The starting design is an 81-residue minibinder set against ribosome silencing factor from the Terrabacteria group.

Target sequence: MTLEEVVLEALAKVKANDILVYNTKERSPFYDQMILCSVSSERQATAAISYLKEGAALNGYDIRGIEGAETAWVLVDLNDVIVSIFTKEEREHFALEKIYMDVPVKKIEE

Starting binder sequence: MNKKELKKEVKKLFKKFKKEFEESGLDKKEKGYEGSIPYDAYNQFSKLNVEERINKMDEEQLKLAIKEFEEFIEAIKEELQ

Computed backbone of the complex, before any changes:
């Protein structure tokens, strides 16, 4: 599976909502994609971390780092892909979409 | 600028962005400032290993990084107006 597919499968397992996939290649050289999602609780975010770790290991991808575990904003650094997992309230507060208004985006309907 | 000079410039701009954001007081008022470009950028890039990534960049990537950090610094000024 591609790295994007691994991430989306993990997010589907925790029933994450409002999943957006940004193609950041022309906006930022620090990563190729940013994937945003919302979860209902910090426990759900922790479960998403576990599924991401499992999917990455099975498909030969490394996790470079995890920041904000057990908080309302978890960032999982998969090198070329950055996954930001927010509780719904925190998603609205940060509104990272504002940084990426000019970046190509697709919405995942799962 | 050559690749070595570009790397120094990106690192300088990242340090400048962090310093100016922290001195602005925007980093201390979570509710008053969340959802703004500099606040979100500060928090996101603080979660990344920026220097390691800069060291691996080619010249085109370094120029894009310079532009990105310059925009973040300008966004601080816009938030303070």
């Amino acid at each position: 599976m591609t790295l994007e597919e691994v991430v989306l499968e993990a997010l589907a397992k925790v029933k994450a909502n409002d999943i957006l996939v940004y193609n950041t290649k022309e906006r930022s050289p620090f990563y190729d994609q940013m994937i945003l999602c919302s979860v209902s609780s910090e426990r759900q975010a922790t479960a998403a971390i576990s599924y991401l770790k499992e999917g990455a290991a099975l498909n030969g991808y490394d996790i470079r780092g995890i920041e904000g575990a057990e908080t309302a904003w978890v960032l999982v650094d998969l090198n070329d892909v950055i996954v930001s997992i927010f509780t719904k309230e925190e998603r609205e507060h940060f509104a990272l979409e504002k940084i990426y208004m000019d970046v190509p985006v697709k919405k995942i309907e799962e | 600028m050559n690749k070595k000079e570009l790397k120094k410039e990106v690192k300088k701009l990242f340090k400048k962005f962090k310093k100016e954001f922290e001195e602005s007081g925007l980093d201390k008022k979570e509710k008053g400032y969340e959802g703004s470009i500099p606040y979100d950028a500060y928090n996101q890039f603080s979660k990344l290993n920026v220097e390691e990534r800069i060291n691996k960049m080619d010249e085109e990537q370094l120029k894009l990084a310079i532009k990105e950090f310059e925009e973040f610094i300008e966004a601080i000024k816009e938030e303070l107006q």

The binder's helix 2 and the loop after it lie across the target's strand residues Trp73, Leu75 and Ile82 and reach its helical residues His93, Phe94, Leu96 and Ile99. Binder helices 3 and 4 gather around the target loop running from Arg27 to Tyr31. Binder Glu52 and Arg53 form salt bridges with target Arg64 and Asp77, respectively.

All structures and mutation effects here are computed by a predictive model, not measured. Each round mutates the binder and compares it with the baseline, the best design so far.

## Round 1: F45L

Is F45L, in helix 2, likely to make the binder stickier toward the target?

Prediction: No, likely less sticky. Leucine still touches target Phe30, as phenylalanine does, but other contacts slip, including that of binder Leu48 with target Ile82. The larger, flat ring probably fills this space better.

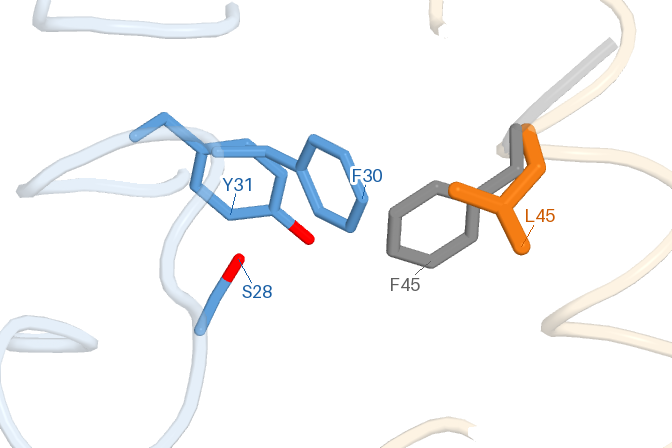
F45L beside target Ser28, Phe30 and Tyr31, with the old side chain gray, the new one orange and target residues blue. The close-ups each come from a single predicted structure, whose polar contacts are dashed; the discussion ignores those that don't recur across predictions.

## Round 2: L48A

Is L48A, in the loop after helix 2, harmful or helpful?

Prediction: Very harmful, apparently. Binder Leu48 nestles against target Tyr31, Leu75 and Ile82, whereas alanine keeps no lasting contact. A lone methyl group presumably leaves this hydrophobic patch unfilled.

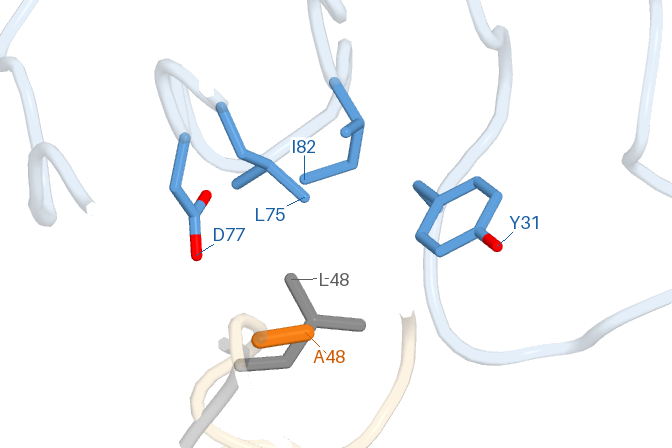
L48A with target Tyr31, Leu75, Asp77 and Ile82.

## Round 3: E68D

Would the E68D variant, altered in helix 4, bind better or worse than the baseline?

Prediction: Worse than the baseline. Binder Glu68 hydrogen-bonds to target Ser28, while aspartate only grazes target Arg27 and Pro29. The charge is unchanged, so the likely problem is reach: aspartate is one carbon shorter.

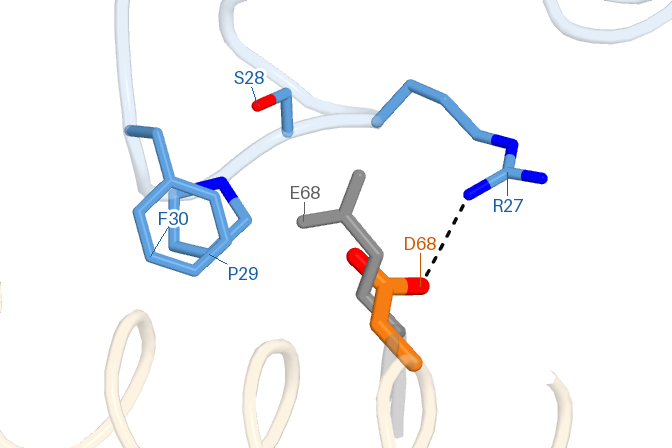
E68D with target Arg27, Ser28, Pro29 and Phe30.

## Round 4: K28N

Does K28N, in a binder loop, disrupt association with the target?

Prediction: No, association is essentially unaffected. Neither lysine nor asparagine holds a contact with the target here, so exchanging one polar side chain for another plausibly matters little.

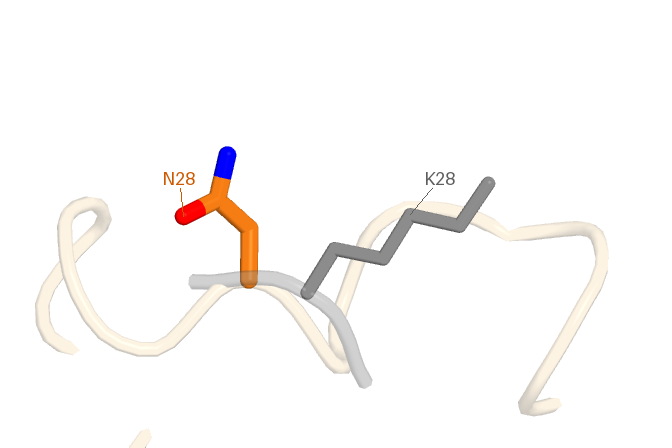
K28N, with no target residue near enough to be drawn.

## Round 5: L64Y

What effect does L64Y, in helix 4, have on affinity?

Prediction: Affinity decreases. Binder Leu64 rests along target Arg27, Ser28 and Pro29. Tyrosine hydrogen-bonds to the backbone of target Glu26 and Arg27 but leaves Ser28 and Pro29, and binder Glu68 loses its bond to target Ser28. The new hydrogen bonds seem not to repay the disturbed fit.

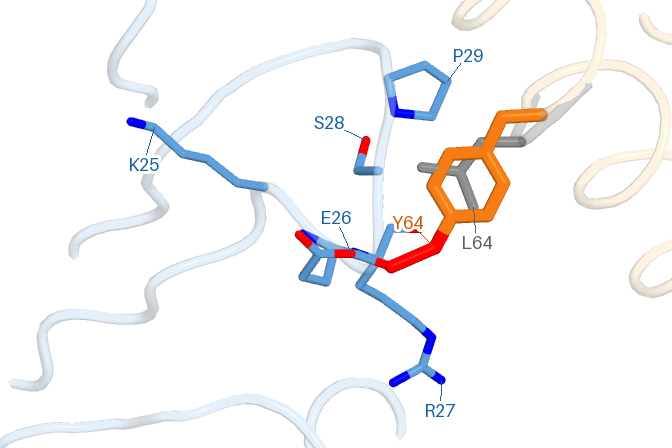
L64Y beside the target loop from Lys25 to Pro29.

## Round 6: I54Y

Is I54Y, in helix 3, likely to make the binder stickier?

Prediction: No, likely unchanged. Binder Ile54 touches target Phe30, and tyrosine gives up that contact. Other binder side chains also surround Phe30, which may make this one dispensable.

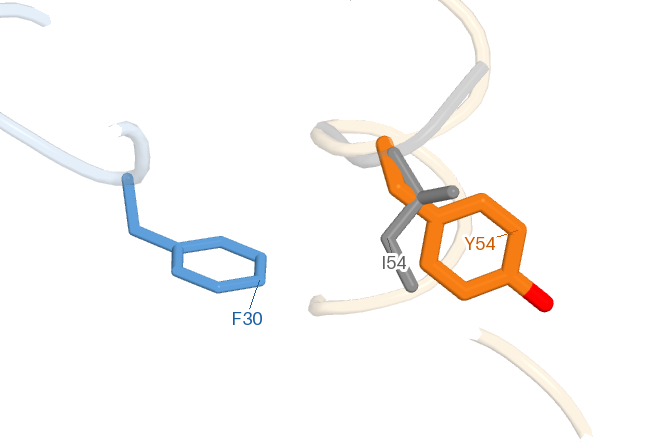
I54Y with target Phe30.

## Round 7: F45M

Is F45M harmful or helpful?

Prediction: Harmful, apparently. Methionine keeps the contact with target Phe30, so the contacts alone do not explain the drop. Together with the leucine result, it suggests that binder position 45 needs the shape of an aromatic ring as well as hydrophobicity.

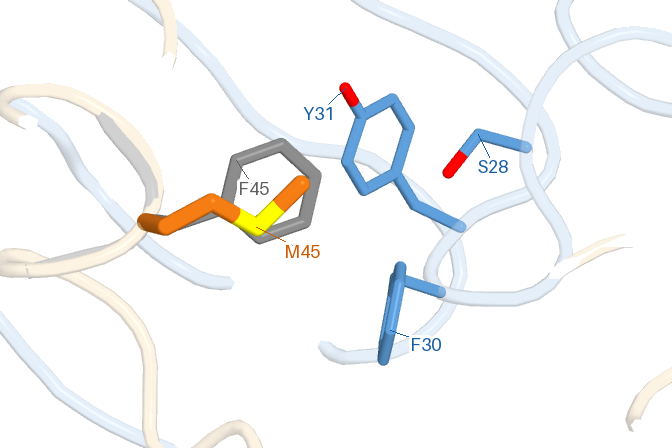
F45M with target Ser28, Phe30 and Tyr31.

## Round 8: D40S

Would the D40S variant, altered in helix 2, bind better or worse than the baseline?

Prediction: Better than the baseline. Binder Asp40 presses a negative charge against target Phe94, Leu96 and Ile99, all hydrophobic. Serine stays against Leu96 and Ile99 and hydrogen-bonds to the backbone of target Phe94 and Ala95. Nearby, binder Tyr39 gains a hydrogen bond to target His93, although binder Gln44 loses its bond to target Tyr100.

A small, neutral hydroxyl probably satisfies the backbone without the cost of burying a charge. D40S joins the baseline.

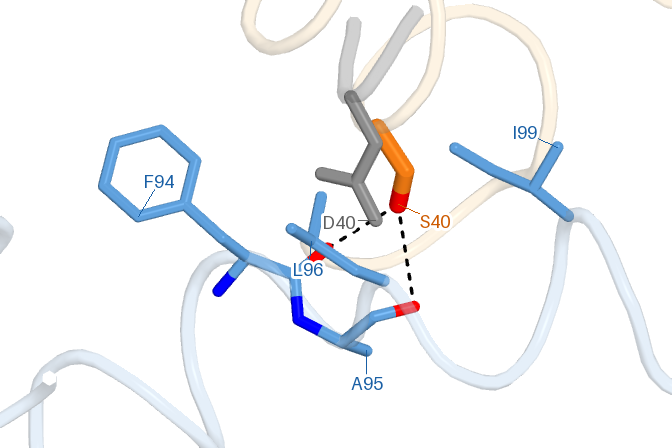
D40S with target Phe94, Ala95, Leu96 and Ile99.

## Round 9: K47S

Does K47S, in helix 2, disrupt association with the target?

Prediction: Yes, association is weakened. Binder Lys47 lies against target Glu67, Trp73 and Leu75. Serine no longer reaches Trp73, and binder Tyr39 lets go of target His93. Lysine's long carbon chain probably serves as a cover for the tryptophan ring, and its charge may also suit Glu67.

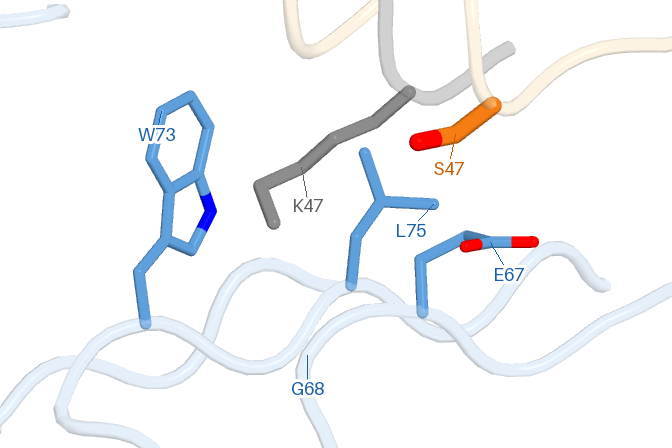
K47S with target Glu67, Gly68, Trp73 and Leu75.

## Round 10: I37K

What effect does I37K, in helix 2, have on affinity?

Prediction: Affinity increases. Both isoleucine and lysine lean on target Lys98, and charge attraction cannot explain a gain between lysines. The visible change is in the neighboring binder loop, where Tyr33 replaces Glu34 against target His93 and makes a backbone hydrogen bond to it.

A flexible, polar side chain may help that loop settle, though the cause is uncertain. The baseline now carries D40S+I37K.

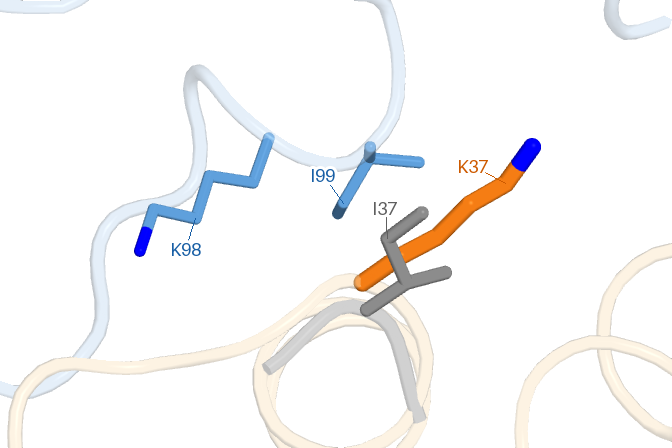
I37K with target Lys98 and Ile99.

## Round 11: Y39H

Is Y39H, in helix 2, likely to make the binder stickier?

Prediction: No, likely unchanged. Histidine loses the hydrogen bond from binder Tyr39 to target His93 but still sits against His93 and Phe94. Having a ring there appears to matter more than that bond.

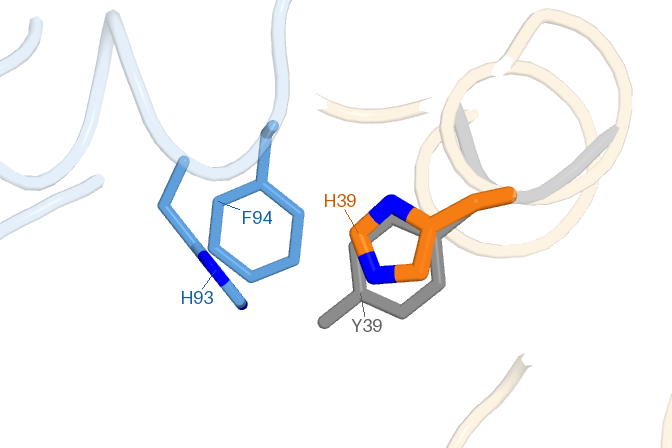
Y39H with target His93 and Phe94.

## Round 12: L64M

Is L64M harmful or helpful?

Prediction: Neither, apparently. Like leucine in the current baseline, methionine follows the target loop from Glu26 to Pro29. A pliable, nonaromatic chain seems to fit this stretch in a way that tyrosine's rigid ring does not.

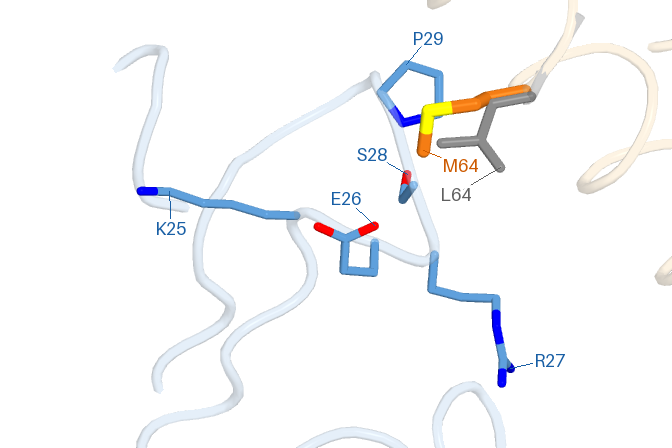
L64M beside the target loop from Lys25 to Pro29.

## Round 13: E52S

Would the E52S variant, altered in helix 3, bind better or worse than the baseline?

Prediction: Neither; about the same. The salt bridge from binder Glu52 to target Arg64 becomes a serine hydrogen bond to the same arginine. A polar partner may be enough, since charge pairs exposed to water often add little.

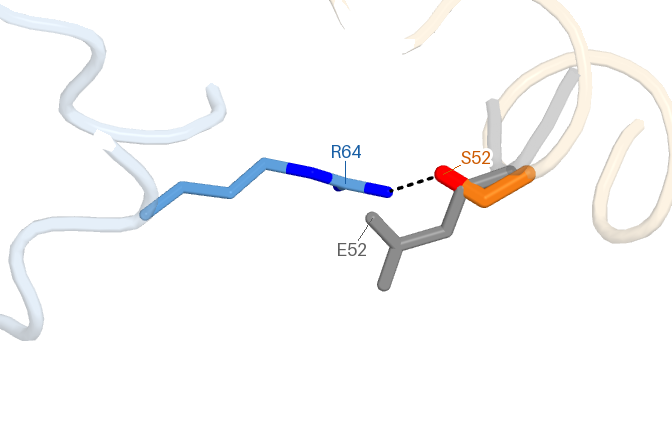
E52S with target Arg64.

## Round 14: S40I

Does S40I disrupt association with the target?

Prediction: Yes, association is severely disrupted. Isoleucine contacts target Phe94, Leu96 and Ile99, but it cannot supply serine's side-chain hydrogen bonds to the target backbone. Binder Tyr33 and Gly35 also lose their backbone bonds to target His93. Despite its hydrophobic surroundings, this site seems to want a small, neutral polar group, and a branched side chain may wedge the neighboring loop away.

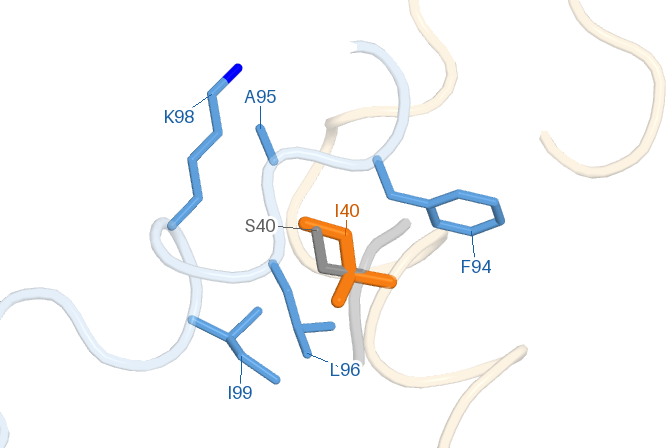
S40I with target Phe94, Ala95, Leu96, Lys98 and Ile99.

## Round 15: N43W

What effect does N43W, in helix 2, have on affinity?

Prediction: No discernible effect. Tryptophan meets target Trp73 and Phe94 just as asparagine does. There appears to be room for the large ring, but it finds no new partners.

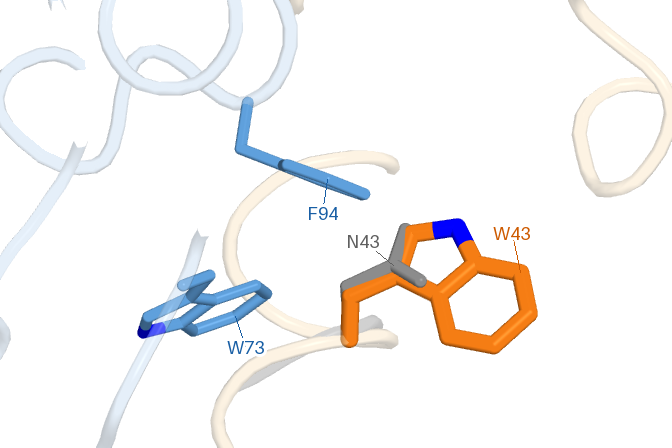
N43W with target Trp73 and Phe94.

## Round 16: Q44G

Is Q44G, in helix 2, likely to make the binder stickier?

Prediction: No, likely far less sticky. Binder Gln44 hydrogen-bonds to target Tyr31 and lies against target Leu96 and Ile99, while glycine merely brushes target Trp73. Binder Phe45 also loses touch with target Tyr31. Removing the side chain probably leaves a gap, and glycine may loosen the helix as well.

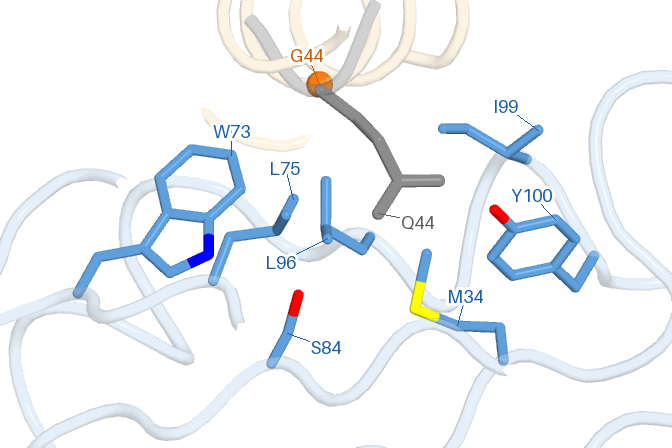
Q44G with target residues including Trp73, Leu75, Leu96, Ile99 and Tyr100.

## Round 17: K37F

Is K37F harmful or helpful?

Prediction: Harmful, apparently. Phenylalanine trades lysine's contact with target Lys98 for one with target Ile99, and binder Tyr33 no longer rests on target His93. Both hydrophobic residues tried here trail lysine, which suggests a preference for a flexible, polar side chain.

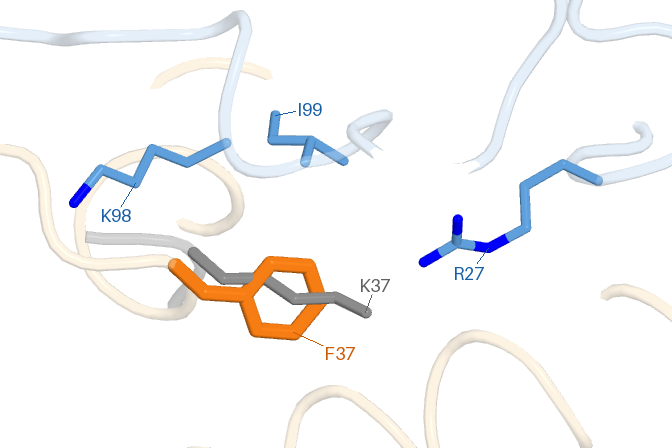
K37F with target Arg27, Lys98 and Ile99.

## Round 18: E68Q

Would the E68Q variant bind better or worse than the baseline?

Prediction: Neither; about the same. Glutamine preserves the hydrogen bonds that binder Glu68 makes in this baseline to target Ser28 and Tyr100. Set beside the aspartate result, this suggests that length and hydrogen bonding count for more here than charge.

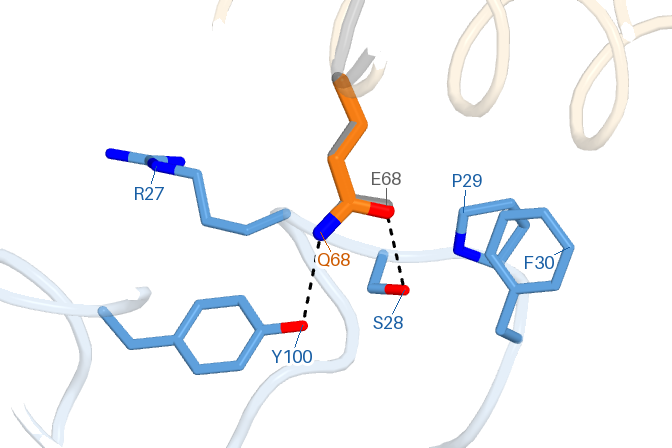
E68Q with target Arg27, Ser28, Pro29, Phe30 and Tyr100.

## The resulting design

The best design is D40S+I37K. It is predicted to bind far better than the starting design, and its interface is modelled with confidence.

Final binder sequence: MNKKELKKEVKKLFKKFKKEFEESGLDKKEKGYEGSKPYSAYNQFSKLNVEERINKMDEEQLKLAIKEFEEFIEAIKEELQ

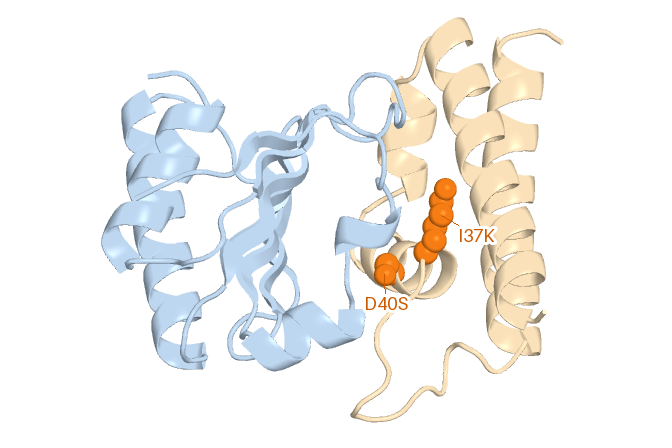
The whole final complex, with the target pale blue, the binder pale orange and the side chains changed by D40S+I37K as orange spheres.

## What this target wants

The predictions favor an interface carried by binder helix 2 and the loop after it. Position 48 needs a substantial hydrophobic side chain, such as leucine, against target Tyr31, Leu75 and Ile82. Gln44 suits its site by combining a hydrogen bond to target Tyr31 with packing against target Leu96 and Ile99. Position 40 does best with serine, small and neutral, bonding to the backbone of target Phe94 and Ala95. Lysine is favored at position 47, across target Trp73, and at position 37, beside target Lys98.

Around the target's Phe30 loop, the predictions favor an aromatic ring at binder position 45, leucine or methionine at 64, and a polar side chain as long as glutamate or glutamine at 68. Binder positions 28, 39, 43, 52 and 54 each tolerate the substitution tried, without a predicted gain.

The changes to avoid, by these predictions, are above all stripping the side chain from binder position 44 or 48 and placing branched hydrophobic bulk at 40. Also disfavored are aspartate at 40, shorter side chains at 47 and 68, leucine or methionine at 45, tyrosine at 64, and isoleucine or phenylalanine at 37.